Interviewer: The target is flagellar assembly factor FliW: MNTCATIEAVEATDVSDLEPLPVQSENVIQFPLGILGFEKIKRFALLESPQELPFRWLQVIDQPNLAFLVLPATQFLPSYQPDVPADDVKFLGISQPEDALLFNIVTLRPGGVSTVNLKGPVVINRFTLKAKQVVLANAAEYSVQHPLTKTI

The starting nanobody is: QVQLVESGGGSVQAGGSLRLSCAASGNTSDILFLGWFRQAPGKEREGVAALIPIFGRTYYADSVKGRFTVSLDNAKNTVYLQMNSLKPEDTALYYCAAQTADIGAVQFFADSFDYWGQGTQVTVSA

The predicted pose of the binder on its target:
């Protein structure tokens, strides 16, 4: 049976309040293969505002009008155990789990119940800033449209 | 299923201010993205300002940053555009627009919006 993630209501903010996540070098994250449906877009920033946590933005650097809303579903769904394929781990240069940041893309939906893609997370090497949207080795266990529950 | 009605347009001298309003009705809980667009004669429709209601995150065209402010009154389902320091090049027909389709990537382009108001004229004289 499906499990809903519970997310607190988020107060309004604007782009000027956003700060990049602490990474070891430049805040530019390279997606050599882009994101599904946006394969030609390679350069992103991961931005956050305290008021919007746990949500974060993958902001397209060269197109200020385009961004992806993301959240780290592993922190809110105890049953979510993403198994990143070995080829993707090698592609990203990840040696140990602490090297990786994992984020799930959120789809905003009418009626207030948004969903998160648990099959195809974004994985970022926090030191090299190389990233990829992967298809999990155990993707069959998960939904691309896992519902999020909004807490009052 | 969403209706949008703009108001507040008019004529003003350069340097003046106007406040546009857009009242939303119908299935307003379906609105994911609210925006203001404008179209000057002979030009393509362009984005001016927008916000995502759930976050209040705002976007502004470079030409209006620092002069225009978009805001939302959730209780009234009304989005506002406060326009200060108006210039003759701000003269246009201003449209309120809403996006109710699923948003996987947040995009502030006219093609992304599925409901539109009738528009309200803003004229700025030198």
């Amino acid at each position: 049976m499906n499990t809903c993630a519970t997310i607190e209501a988020v107060e309004a903010t604007d782009v000027s309040d956003l700060e990049p996540l602490p990474v070891q070098s430049e805040n530019v994250i390279q997606f050599p293969l882009g994101i599904l449906g946006f394969e030609k877009i390679k350069r992103f920033a991961l931005l956050e505002s305290p008021q919007e946590l746990p949500f974060r933005w993958l902001q397209v650097i060269d197109q200020p009008n385009l961004a992806f809303l993301v959240l780290p579903a592993t922190q809110f769904l105890p049953s979510y155990q993403p198994d990143v394929p070995a080829d993707d781990v090698k592609f990203l240069g990840i040696s140990q789990p602490e090297d990786a940041l994992l984020f799930n893309i959120v789809t905003l939906r009418p009626g207030g119940v948004s969903t998160v893609n648990l099959k195809g997370p974004v994985v970022i090497n926090r030191f090299t800033l190389k990233a990829k949207q992967v298809v999990l080795a155990n993707a069959a266990e998960y939904s691309v449209q896992h519902p999020l529950t909004k807490t009052i | 299923q969403v209706q949008l009605v703009e108001s507040g347009g008019g004529s003003v001298q350069a340097g003046g201010s106007l406040r546009l309003s857009c009242a939303a009705s119908g299935n307003t809980s379906d609105i994911l993205f609210l925006g203001w667009f404008r179209q000057a004669p002979g030009k393509e429709r362009e984005g001016v300002a927008a916000l995502i209601p759930i976050f209040g995150r705002t976007y502004y065209a470079d030409s209006v940053k620092g002069r225009f402010t978009v805001s939302l009154d959730n209780a009234k389902n009304t989005v506002y555009l406060q326009m200060n320091s108006l210039k003759p090049e701000d003269t246009a027909l201003y449209y309120c627009a809403a996006q109710t389709a699923d948003i996987g990537a947040v995009q502030f382009f006219a093609d992304s919006f599925d409901y539109w108001g009738q528009g309200t004229q803003v004229t700025v004289s030198a």

Designer: However plausible they seem, all structures and binding effects here are computed, not measured.

Interviewer: What does S29I do in the binder's CDR1?

Designer: S29 only grazes target G111, yet predicted affinity decreases sharply. The mutant has no reliable pose, and so faint a contact doesn't explain the loss.

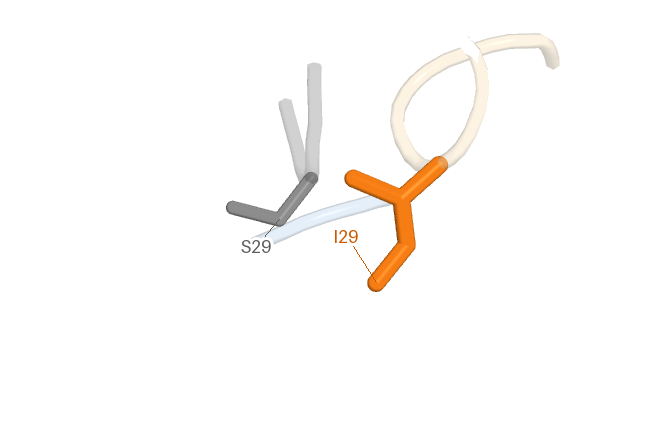
S29I, with the old side chain gray and the new orange; target residues, blue in other close-ups, are too distant to appear. These views use one predicted model apiece and draw its polar contacts as dashes; some don't hold up in repeat predictions, and the text doesn't count them.

Interviewer: What about F55H with G56L in CDR2?

Designer: Binder F55 rests against target V10, F55, W57 and L69 and shares a backbone hydrogen bond with T13, while G56 brushes target A12 and T13. The modelled interaction gets much weaker, with no dependable pose. Histidine may be too polar for that patch, or leucine too bulky, but the effects can't be separated.

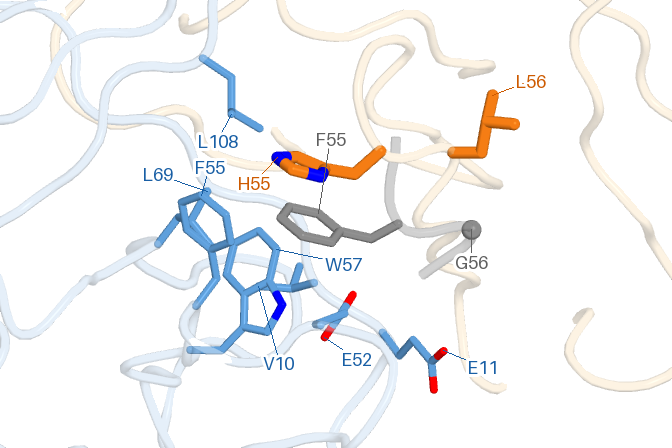
F55H and G56L near target V10, F55, W57 and L69.

Interviewer: And R57K?

Designer: Binder R57, also in CDR2, lies against target L18 and W57 and forms a salt bridge with E52. Predicted affinity decreases greatly, and the mutant can't be placed confidently. Lysine keeps the charge, so arginine's reach or flat guanidinium group probably matters.

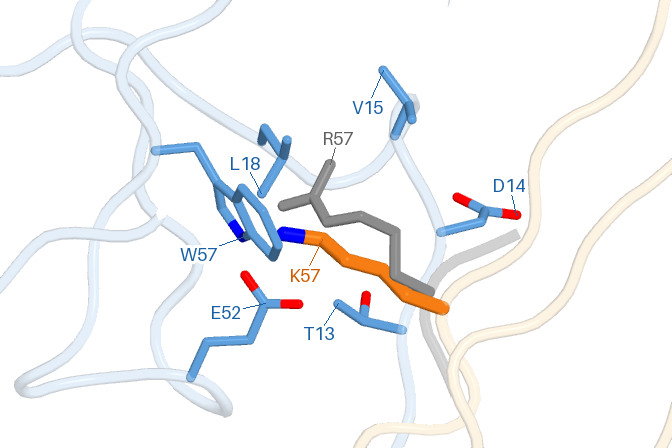
R57K laid onto the parent's pose, with target L18, E52 and W57.

Interviewer: How does V106F fare in CDR3?

Designer: Binder V106 touches target W57 and makes a backbone hydrogen bond with A67. Here the modelled interaction gets stronger. The pose shifts, and F106 keeps both contacts while reaching target L69 and L108, suggesting that the ring fills this hydrophobic patch better. This mutant becomes the parent.

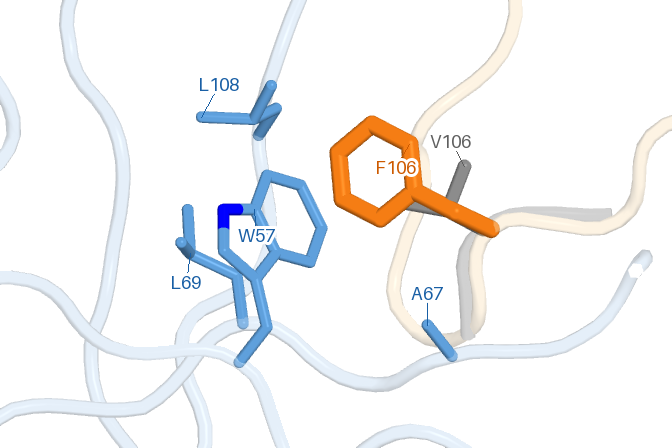
V106F among target W57, A67, L69 and L108.

Interviewer: What happens with I54A plus F109Y?

Designer: I54 in CDR2 leans on target L108, and F109 in CDR3 on target N65. Predicted affinity increases. A54 merely skims target V10, E11 and I152, while Y109 stays against N65. Binder F55 now meets target L108, binder T58 meets target V15, and R57 trades its salt bridge for a hydrogen bond to target Q59. The smaller alanine may let CDR2 resettle, though neither substitution can be credited alone. Both carry forward.

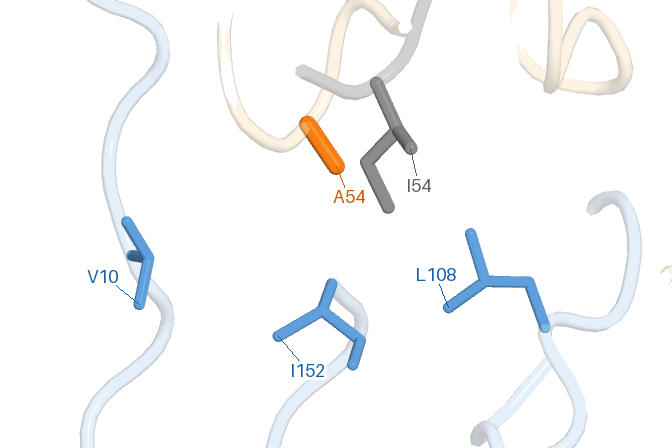
I54A with target V10, L108 and I152.

Interviewer: And A101G, in CDR3?

Designer: A101 hardly reaches target P110. With glycine, the modelled interaction gets stronger, making this the new parent. The contact stays faint and T58 leaves target V15, so the contacts don't explain the gain. Glycine might ease the loop's backbone.

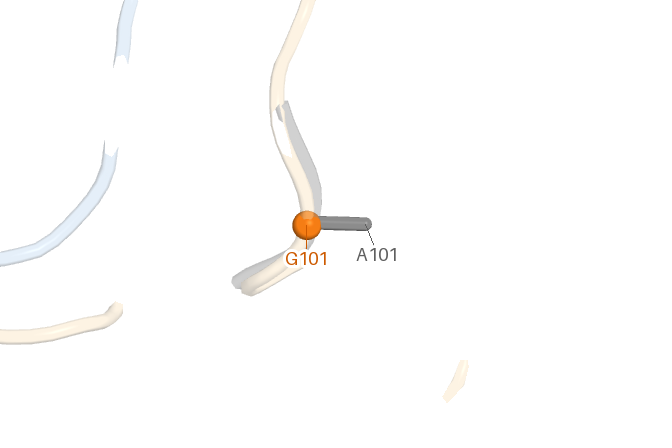
A101G, with no target residue near enough to draw.

Interviewer: What about combining A54V and Q107L?

Designer: A54 now has no lasting contact, while Q107 in CDR3 sits against target F38 and L66. Predicted affinity decreases steeply, leaving no trustworthy pose. From this pair alone, either substitution could be responsible.

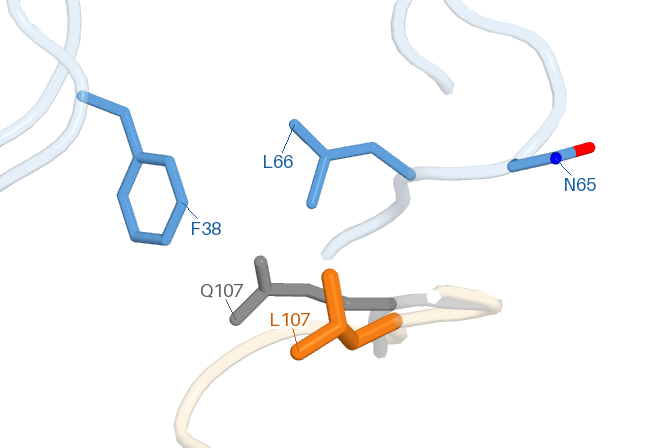
Q107L from the double mutant, laid onto the parent's pose beside target F38, N65 and L66.

Interviewer: And Q107L by itself?

Designer: It replaces the same glutamine against target F38 and L66, and the modelled interaction gets far weaker, again without a reliable pose. Q107L therefore suffices for a large loss. Despite those hydrophobic neighbours, the site may need glutamine's unbranched stem or polar tip.

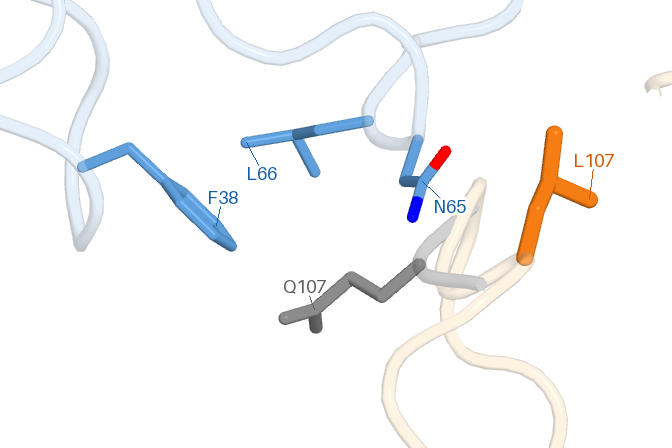
Q107L laid onto the parent's pose, with target F38, N65 and L66.

Interviewer: What does F55Y do?

Designer: In this parent, binder F55 nestles among target E52, F55, W57, L69 and L108. Predicted affinity decreases. In a shifted pose, Y55 hydrogen-bonds to target S114 but leaves E52 and W57. Binder A54 gains target L108, while binder D30 and D102 lose target P110 and T107, respectively. Accommodating the hydroxyl seems to cost more packing than its bond repays.

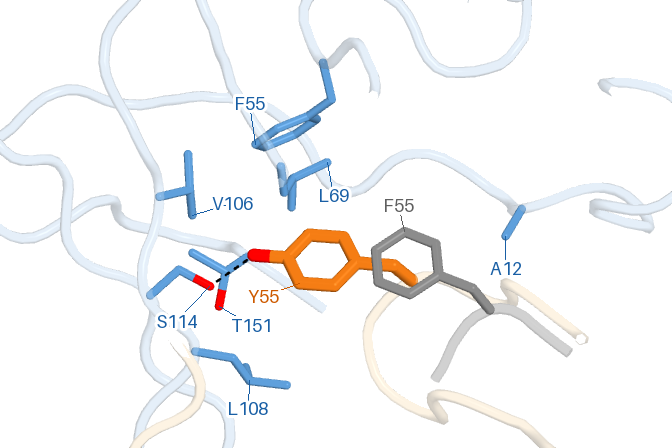
F55Y with target F55, L69, L108 and S114.

Interviewer: How about A105G in CDR3?

Designer: A105 tucks against target F38 and F68. Without its methyl group, the modelled interaction gets much weaker, and no convincing pose emerges. Glycine probably leaves a gap beside those rings or loosens the loop.

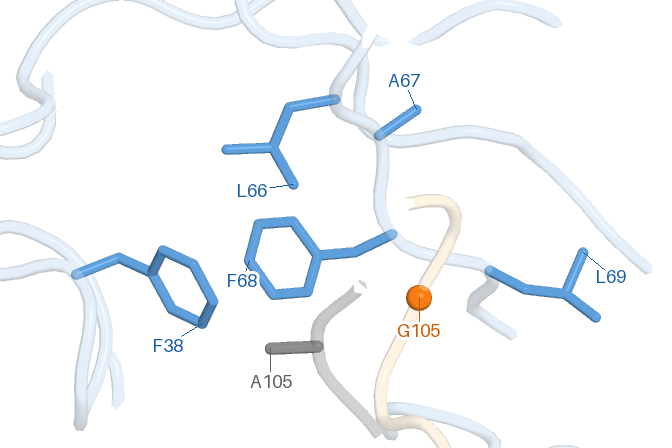
A105G beside target F38 and F68.

Interviewer: What if Q107L comes with A110P?

Designer: Q107 contacts target F38 and L66, whereas A110 in CDR3 has no stable partner. There is a large decrease in predicted affinity, and the pose is uncertain. Proline doesn't rescue Q107L, and its own effect remains unknown.

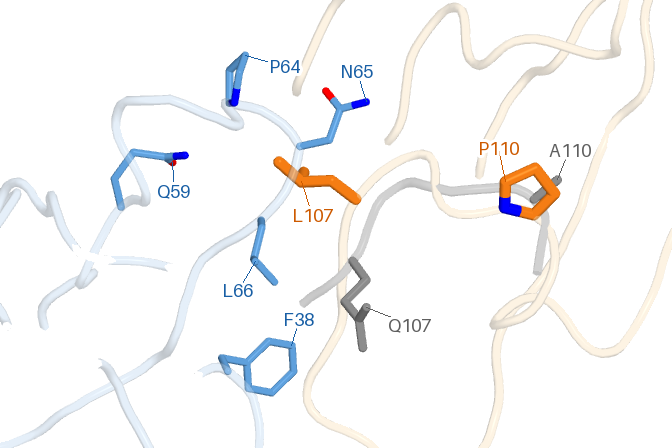
Q107L and A110P laid onto the parent's pose, near target F38, N65 and L66.

Interviewer: And I103F?

Designer: I103 in CDR3 forms a backbone hydrogen bond with target L108. The modelled interaction gets far weaker, with no credible placement. A bulky ring may disturb that backbone pairing.

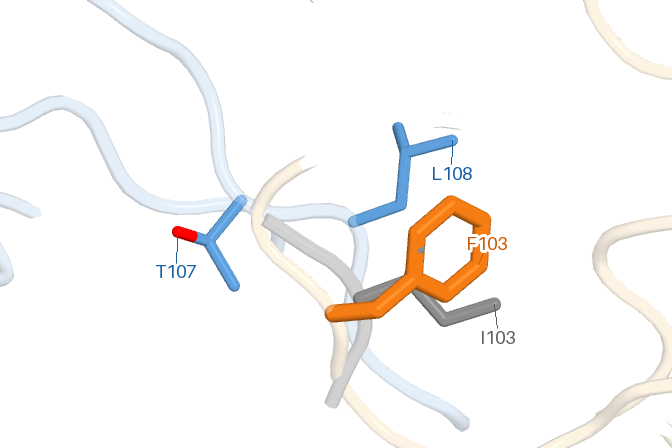
I103F beside target T107 and L108.

Interviewer: What about I103L instead?

Designer: The starting contact is that same bond to target L108. Predicted affinity decreases, though less than with phenylalanine. The bond survives but the pose shifts. Both replacements lack isoleucine's branch next to the backbone, which may help hold this stretch extended.

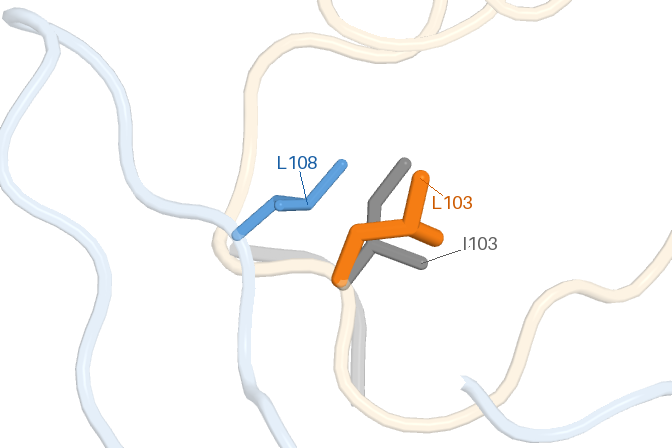
I103L beside target L108.

Interviewer: How does D102S fare?

Designer: D102 in CDR3 touches target T107 and R109, forming a salt bridge with the latter. Predicted affinity is essentially unchanged, and the parent stays. S102 hydrogen-bonds to R109, which may compensate for the lost charge pairing.

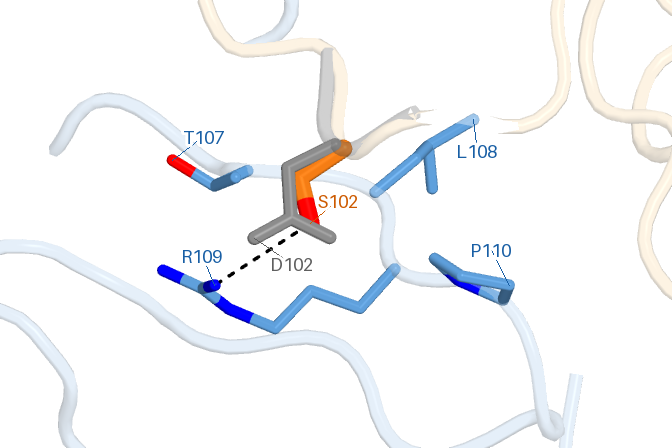
D102S with target T107 and R109.

Interviewer: And R57Y?

Designer: By now, binder R57 simply rests on target W57. With tyrosine, the modelled interaction gets much weaker. The pose shifts, Y57 keeps that contact and hydrogen-bonds to target Q59, and binder Y109 gains a hydrogen bond to target N65. These contacts don't explain the loss, but together with R57K it suggests a need for arginine's combination of shape and charge.

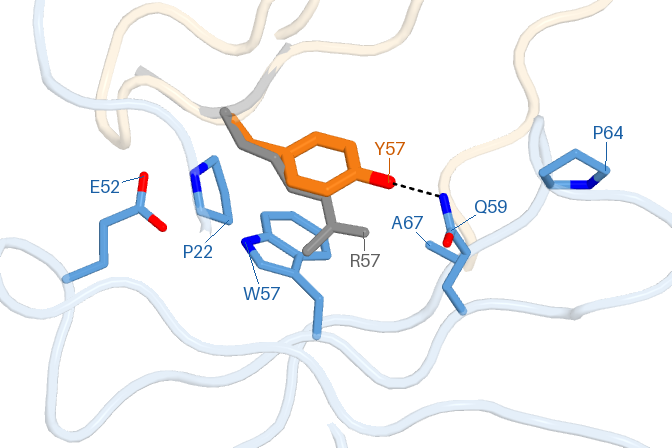
R57Y, with the parent laid onto the new pose, near target E52, W57 and Q59.

Interviewer: Which design comes out best overall?

Designer: The one carrying I54A, A101G, V106F and F109Y: QVQLVESGGGSVQAGGSLRLSCAASGNTSDILFLGWFRQAPGKEREGVAALIPAFGRTYYADSVKGRFTVSLDNAKNTVYLQMNSLKPEDTALYYCAAQTGDIGAFQFYADSFDYWGQGTQVTVSA

Its modelled interaction is far stronger than the starting nanobody's, and its interface is predicted with moderate confidence.

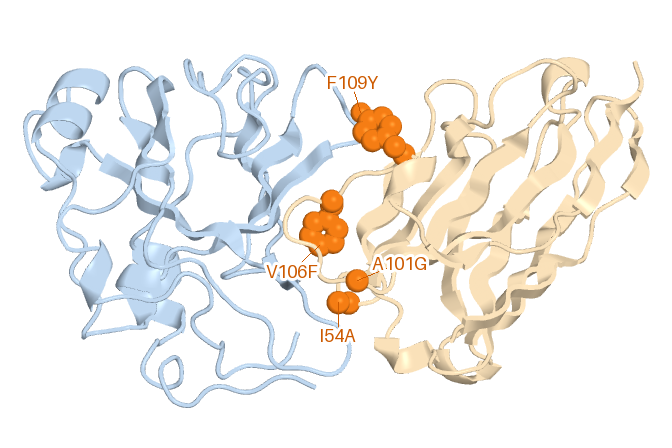
The final complex, with the target pale blue, the binder pale orange and side chains that differ from the start as orange spheres.

Interviewer: So what does FliW want from a binder?

Designer: The predictions favor phenylalanines at binder positions 55 and 106, covering the hydrophobic surface around target W57 and L108. CDR3 is anchored by backbone hydrogen bonds from I103, F106 and F108 to target L108, A67 and N65, respectively. Around these, they favor isoleucine at 103, alanine at 105 against target F38 and F68, glutamine at 107 against target F38 and L66, and arginine at 57 on target W57.

Binder G101 is also favored, as is the pair of A54 and Y109, whose tyrosine hydrogen-bonds to target Q63 in the final model. Position 102 accepts aspartate or serine opposite target R109. The substitutions to avoid are S29I, F55Y, F55H with G56L, R57K, R57Y, I103F, I103L, A105G and Q107L. Neither added hydrophobicity nor an extra hydrogen bond reliably increases predicted affinity, so the side chain's fit appears to matter most.